# Tuning a nanobody against bacterial topoisomerase II

The starting design is a 116-residue nanobody with no well-defined position on its target, a sequence from bacterial topoisomerase II. Every structure here is predicted, and every binding outcome is computed from those structures rather than measured.

Target: MMETVRFRLNLSAEKMLAYYQGAAQQVVARASDGRRVQFPAQWLRRFVTAEGVTGLFEMRFGADRKLIDLQRIAD

Starting nanobody: QLQLVESGGGLVQAGGSLRLSCTASGSPNDMGWFRQGPGKEREFVAVILWDTGLAYYVDSVKGRFTISRDNAKNTLYLQMNSLKSEDTAVYYCAASLGWNLSNPYWGKGTRVTVSS

Computed backbone of the complex, before any changes:
């Protein structure tokens, strides 16, 4: 079974610093359908900019909660 | 096994500058600097991300310190300008083979003393 969830992130550079310096490991966000989404911050690595991580994201994952795809689909 | 060797520490007057170096024995992912002042816990100073080259700093050093990296030499640098007495600390190089600086490999440290 494959699941898809959408959520918006607006994580400042300061917030992301906690992850890079090793002080924090998990991101928690609220999906548009109300579900709580919690995942390792390392999954955001390729989306980081000097301003942090912002945008609307779409995550697809399997029944075993294995990440299949994560994309930034809108600003 | 990742070994890190720091150099460049010393005694400098307030307002002065120092450049720290750290040479890695391999090709780590992220690298960064931490410091431990007298009677304090080790604190984060700066990190440079291996994939983007983006750098992040603790607020107290922004605008004064610059982290950089020479991948050809496996060497990390910290340019420290406008030094203040509160910058006095042992500076540690940190490097990771993982995705961030949690549980990093550590250097032995290099001492920086800023006199007023």
């Amino acid at each position: 079974m494959m699941e898809t969830v959408r959520f918006r992130l607006n994580l400042s550079a300061e917030k992301m610093l906690a992850y890079y310096q090793g002080a924090a490991q998990q991101v928690v966000a609220r999906a548009s359908d109300g579900r709580r989404v919690q995942f390792p911050a390392q999954w955001l690595r390729r989306f980081v900019t000097a301003e942090g991580v912002t945008g609307l994201f779409e995550m697809r994952f399997g029944a075993d909660r294995k990440l299949i795809d994560l994309q930034r689909i809108a600003d | 096994q990742l070994q890190l060797v720091e150099s460049g520490g010393g005694l400098v007057q307030a307002g002065g500058s120092l450049r720290l170096s750290c040479t890695a024995s391999g090709s780590p992912n992220d690298m960064g600097w931490f410091r431990q002042g007298p009677g304090k816990e080790r604190e984060f100073v700066a990190v440079i991300l291996w994939d983007t080259g983006l750098a992040y700093y603790v607020d107290s050093v922004k605008g004064r310190f610059t982290i950089s990296r020479d991948n050809a030499k496996n060497t990390l640098y910290l340019q420290m300008n406008s030094l203040k007495s509160e910058d006095t600390a042992v500076y540690y190089c940190a490097a990771s083979l993982g995705w961030n600086l949690s549980n990093p490999y550590w250097g032995k440290g290099t001492r920086v003393t800023v006199s007023s």

Residues are numbered sequentially along each chain, not by an antibody scheme. Each step changes the parent, meaning the best nanobody so far, mostly in its binding loops (CDR1, CDR2 and CDR3).

## Step 1: Positions 49 and 100

For the variant with L49→F in CDR2 and N100→R in CDR3, predicted binding strength shrinks. Both side chains grow, but neither design sits reliably on the target, so contacts cannot explain the loss.

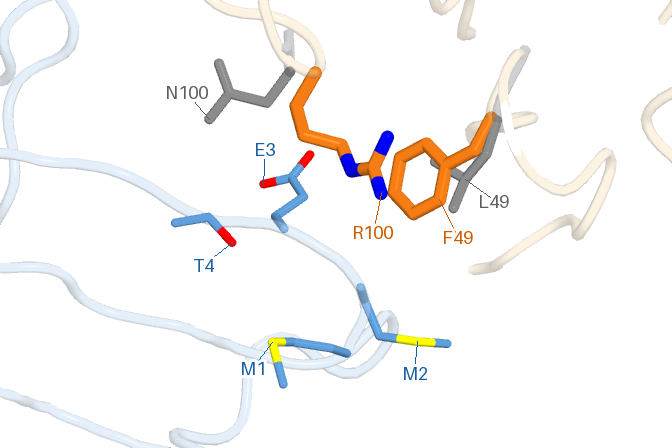
L49→F and N100→R near target M1 to T4, with the parent overlaid on the new pose: old side chains gray, new ones orange, target blue. Here and below, any dashes link polar atoms that lie close in one sampled model; the description keeps to bonds found in a majority of the models.

## Step 2: Positions 47 and 100

With V47→F, just before CDR2, and N100→D, the binder likely ranks below the parent. Adding a ring and a negative charge leaves its placement unresolved, and the starting design stays.

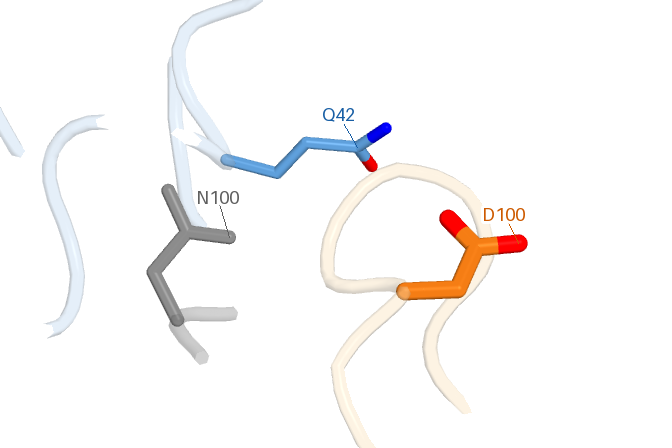
N100→D near target Q42, with the parent overlaid on the new pose.

## Step 3: Positions 52, 54 and 99

The predicted consequence of T52→I and L54→V in CDR2, with W99→F in CDR3, is strengthened binding. A defined pose appears: F99 rests against target Y19 and Q42, V54 meets target T49, and I52 grazes target R45 and V48. The smaller side chains at 54 and 99 may fit more easily, though no change is isolated. All three carry forward.

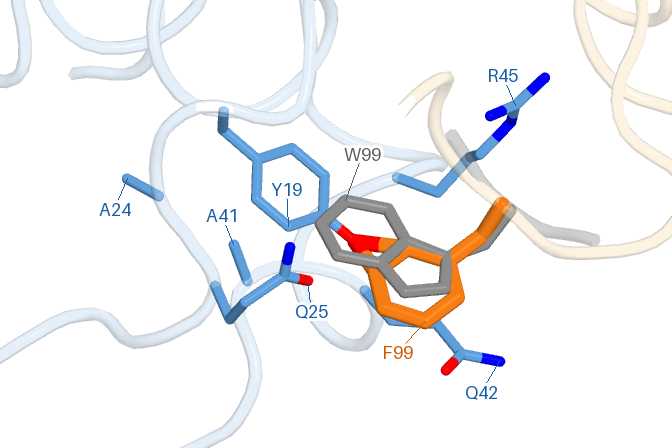
W99→F among target Y19, Q42 and R45.

## Step 4: Positions 99 and 100

For F99→R with N100→Y, the computed verdict is a large loss. The parent's N100 hydrogen-bonds to target Q25 and the backbone of target Y19, a job that suits a small amide. Tyrosine may be too bulky for it, while arginine could repel target R45. The pose becomes uncertain.

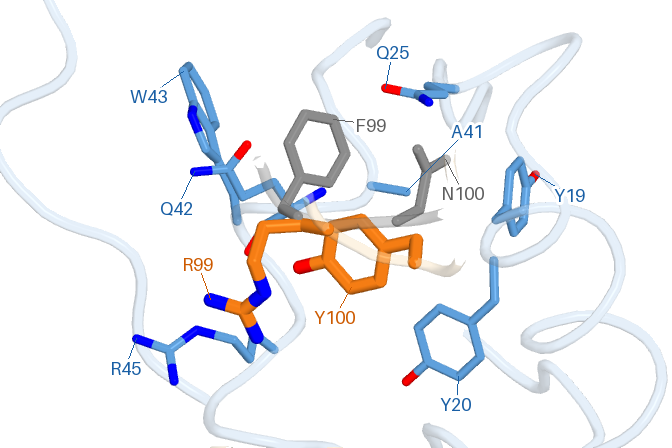
F99→R and N100→Y near target Y19, Q25 and R45.

## Step 5: Positions 49, 54 and 100

My read on L49→S, V54→I and N100→M is probably a large loss in predicted affinity. The parent's L49 lies against target Y20 and R45. Serine offers less nonpolar surface there, and methionine cannot reproduce N100's hydrogen bonds. No reliable placement remains.

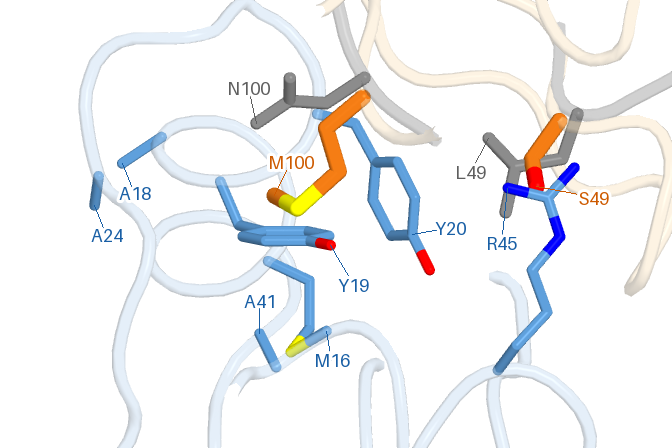
L49→S and N100→M overlaid on the parent's pose, near target Y19, Y20 and R45.

## Step 6: Positions 51 and 101

When D51→W and L101→H enter the parent, modelled binding is greatly weakened. Tryptophan cannot keep D51's salt bridge to target R45, a plausible reason the binder no longer settles. L101 bonds to target Y20 backbone to backbone, so histidine's effect is harder to judge.

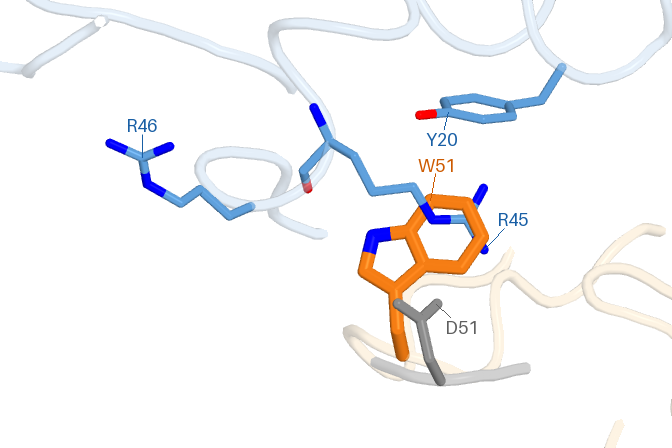
D51→W overlaid on the parent's pose, near target Y20, R45 and R46.

## Step 7: Positions 30, 50 and 100

For the D30→Y, W50→F and N100→H variant, expected binding strength shrinks sharply. In the parent, CDR1's D30 forms a salt bridge with target R45, which W50 only brushes. Histidine may fit N100's polar site poorly, but without a dependable pose the cause stays open.

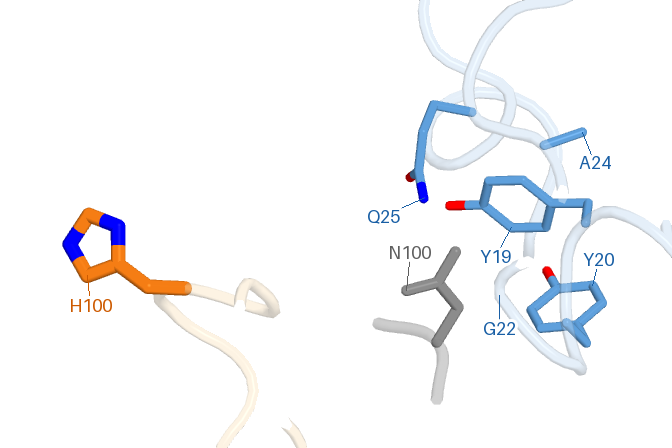
N100→H overlaid on the parent's pose, near target Y19, Y20 and Q25.

## Step 8: Positions 99, 100 and 102

With F99→Y, N100→R and S102→T, the binder is predicted to rank far below the parent. All three CDR3 residues grow, including S102, which sits against target G22. Crowding along the target's Y19 to Q25 stretch could explain why the pose is lost.

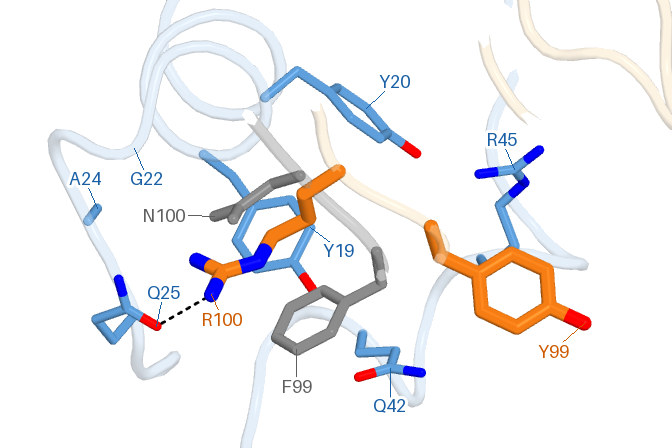
F99→Y and N100→R near target Y19, Y20, Q25 and Q42.

## Step 9: Positions 53, 54 and 99

The modelled consequence of G53→R, V54→L and F99→W is much weaker binding. The bulkier starting residues return to the positions facing target T49 and Y19, and the placement is again unclear. G53 has no consistent target contact, though its flexibility may help CDR2 turn.

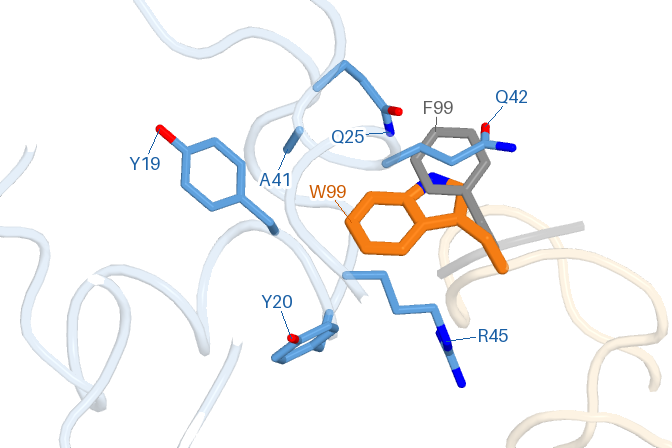
F99→W near target Y19, Q42 and R45.

## Step 10: Positions 52 and 54

For I52→D with V54→I, the predicted verdict is a heavy loss. A charge replaces the nonpolar group skimming target R45 and V48, and the residue against target T49 gains a carbon. Either might unsettle CDR2, but the model is too uncertain to show how.

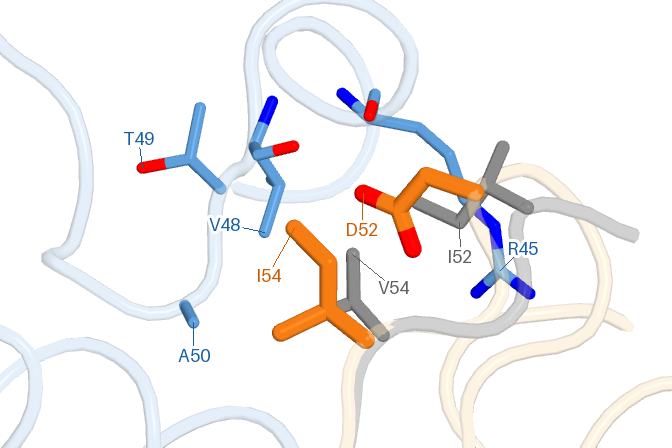
I52→D and V54→I overlaid on the parent's pose, near target R45, V48 and T49.

## Step 11: Positions 49 and 99

I read L49→Y with F99→L as a probable steep drop in computed affinity. Tyrosine may overfill L49's space by target Y20 and R45, while leucine gives up the ring against target Y19 without adding a polar bond. No clear binding position emerges.

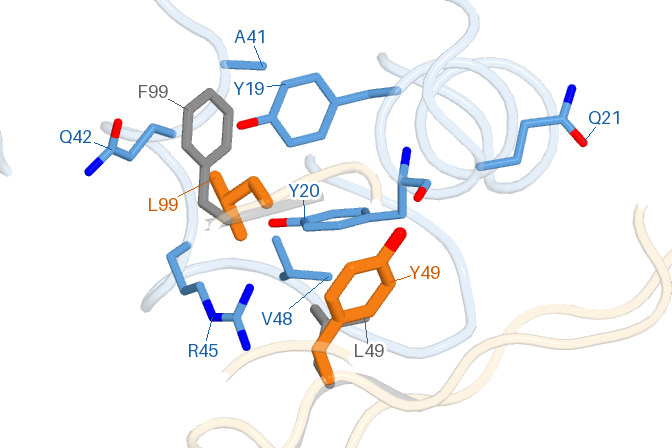
L49→Y and F99→L overlaid on the parent's pose, near target Y19, Y20 and R45.

## Step 12: Positions 49, 52 and 56

When L49→N, I52→L and Y56→I are introduced, predicted binding is severely weakened. The parent's Y56, just past CDR2, covers a hydrophobic patch of target A13, M16, L17, Y20, V48 and A50. Isoleucine probably cannot span it, and asparagine makes position 49 polar. The variant finds no convincing fit.

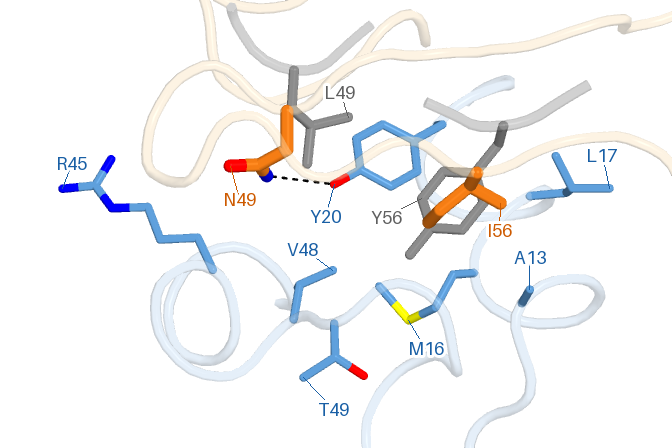
Y56→I and L49→N near target M16, L17, Y20 and R45.

## Step 13: Positions 30 and 99

For the D30→V and F99→D variant, predicted binding strength grows. V30 gives up the salt bridge to target R45, but D99 forms its own and adds a backbone hydrogen bond there. It also hydrogen-bonds to target Y19 while still touching both Y19 and Q42, so an acid appears well matched to this polar site.

Elsewhere, binder N29 gains a hydrogen bond to target R45, and binder V47 reaches target Y20. The two changes share the credit and make the new parent.

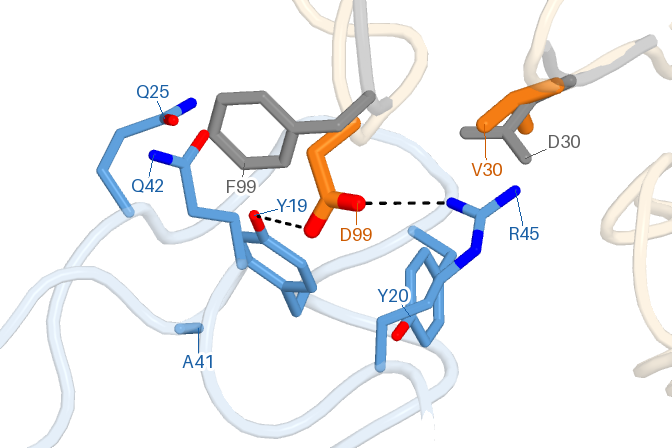
D30→V and F99→D near target Y19, Q42 and R45.

## Step 14: Positions 29 and 54

With N29→E and V54→Q, the binder is expected to rank far below the parent. E29 keeps only the backbone bond to target R45. Q54 gains a hydrogen bond to the backbone of target A50, but binder Y56 loses touch with target M16 and A50. The new bond may come at the cost of more valuable packing.

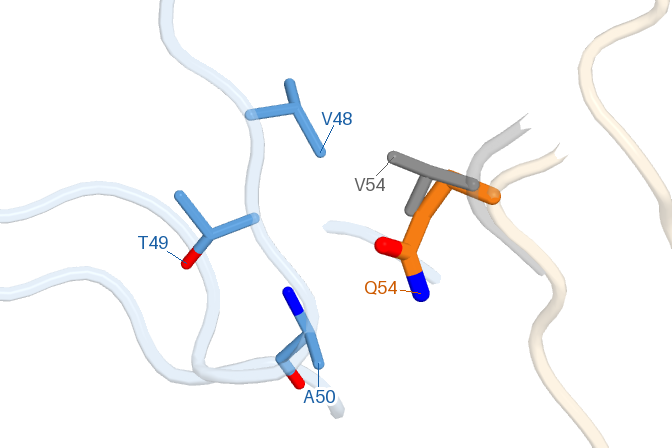
V54→Q beside target V48, T49 and A50.

## Step 15: Positions 99 and 100

The computed consequence of D99→F and N100→G is greatly weakened binding. Phenylalanine cannot pair with the charge of target R45, and glycine has no side chain to bond with target Y19, A24 or Q25. The pose is no longer trustworthy.

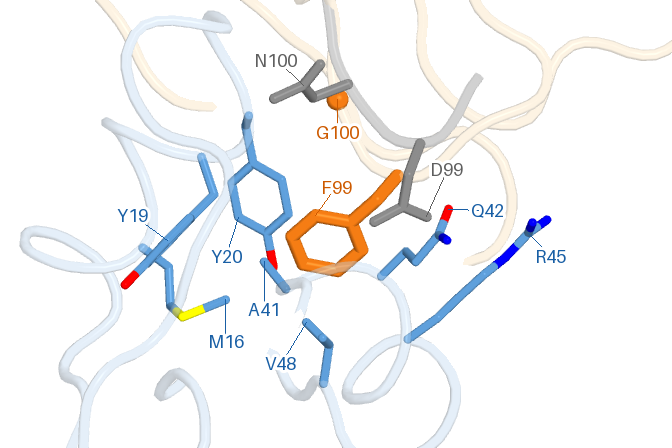
D99→F and N100→G near target Y19, Y20 and R45.

## Step 16: Positions 29 and 100

For N29→S with N100→S, the modelled verdict is a large loss. S29 retains only the backbone bond to target R45. S100 touches target Y20 but makes none of asparagine's hydrogen bonds, and neighboring D99 loses its bond to target Y19. Serine is polar, but apparently too short.

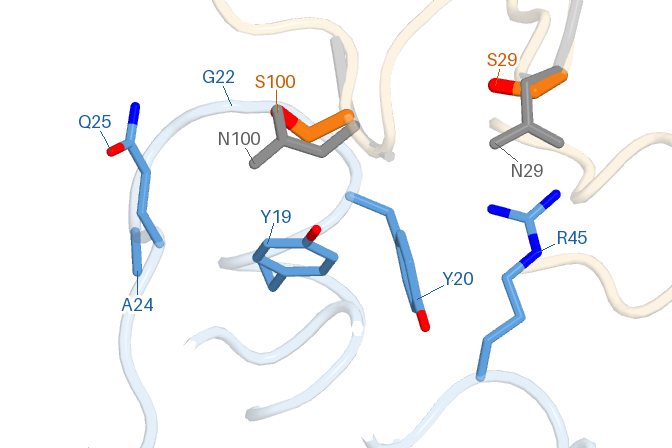
N29→S and N100→S near target Y19, Y20, Q25 and R45.

## Step 17: Positions 54 and 100

My read on V54→N with N100→L is probably a major loss in predicted affinity. Leucine resembles asparagine in size but cannot hydrogen-bond to target Q25, while the residue against target T49 turns polar. The binder's placement becomes doubtful.

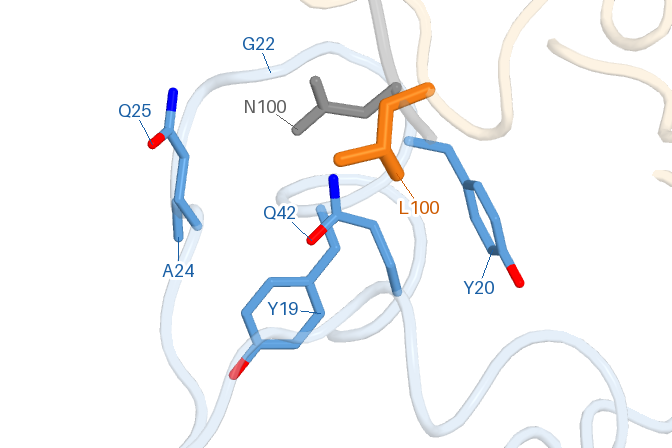
N100→L near target Y19, Y20 and Q25.

## Step 18: Positions 56 and 102

When Y56→F and S102→Q enter the parent, predicted binding is improved. F56 loses the hydrogen bond to the backbone of target T49 yet covers the same hydrophobic patch, suggesting the ring matters more than the hydroxyl. The longer Q102 trades contact with target G22 for a hydrogen bond to target Q25. Either change could drive the gain, and both are kept.

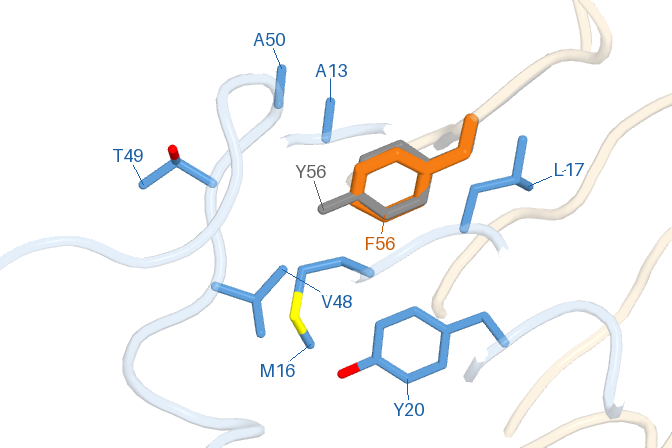
Y56→F among target M16, L17, Y20, V48 and T49.

## Step 19: Positions 52, 56 and 100

For the I52→P, F56→L and N100→S variant, computed binding strength shrinks sharply. L56 no longer reaches target A13 or V48, S100 drops asparagine's hydrogen bonds, and P52 makes no lasting contact. Binder D51 also loses its salt bridge to target R45, perhaps because proline reshapes CDR2.

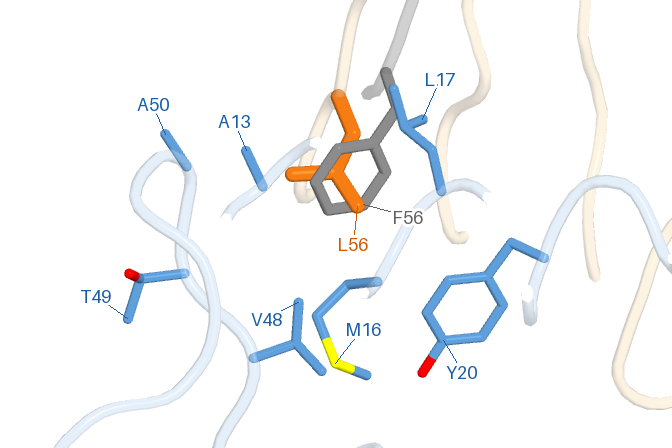
F56→L among target A13, M16, L17, Y20 and V48.

## What this target wants

The best design comes from step 18 and is predicted to bind far better than the start, with moderate confidence in its interface. It carries D30→V, T52→I, L54→V, Y56→F, W99→D and S102→Q.

Final nanobody: QLQLVESGGGLVQAGGSLRLSCTASGSPNVMGWFRQGPGKEREFVAVILWDIGVAFYVDSVKGRFTISRDNAKNTLYLQMNSLKSEDTAVYYCAASLGDNLQNPYWGKGTRVTVSS

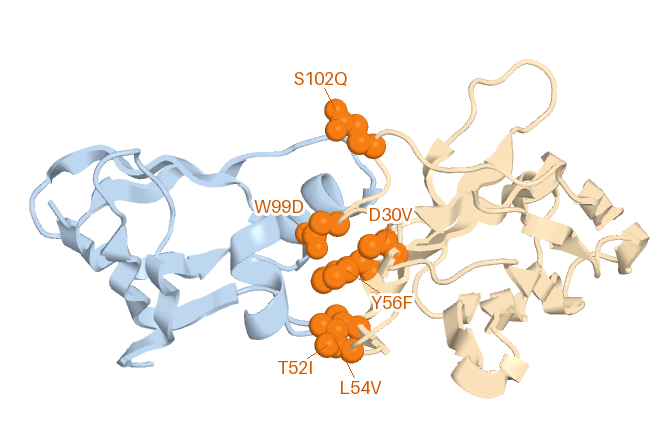
The final complex, with the target pale blue, the binder pale orange and side chains that differ from the start as orange spheres.

The predictions favor a nonpolar cluster on the binder: an aromatic ring at 56 over the patch around target M16, L17 and Y20, with V47 and L49 also against Y20, and a compact valine at 54 against target T49.

Beside it, they favor precise polar contacts. Binder acids at 51 and 99 pair with target R45, supported by N29. Asparagine at 100 bonds to target Q25 and the Y19 backbone, binder L101 holds the backbone of target Y20, and glutamine at 102 also reaches Q25.

The predictions argue against replacing binder N100, L49 or D51, enlarging V54, or removing the ring at 56. Every variant doing so fares worse, although each carries other changes too, so these patterns do not establish the effect of any single residue.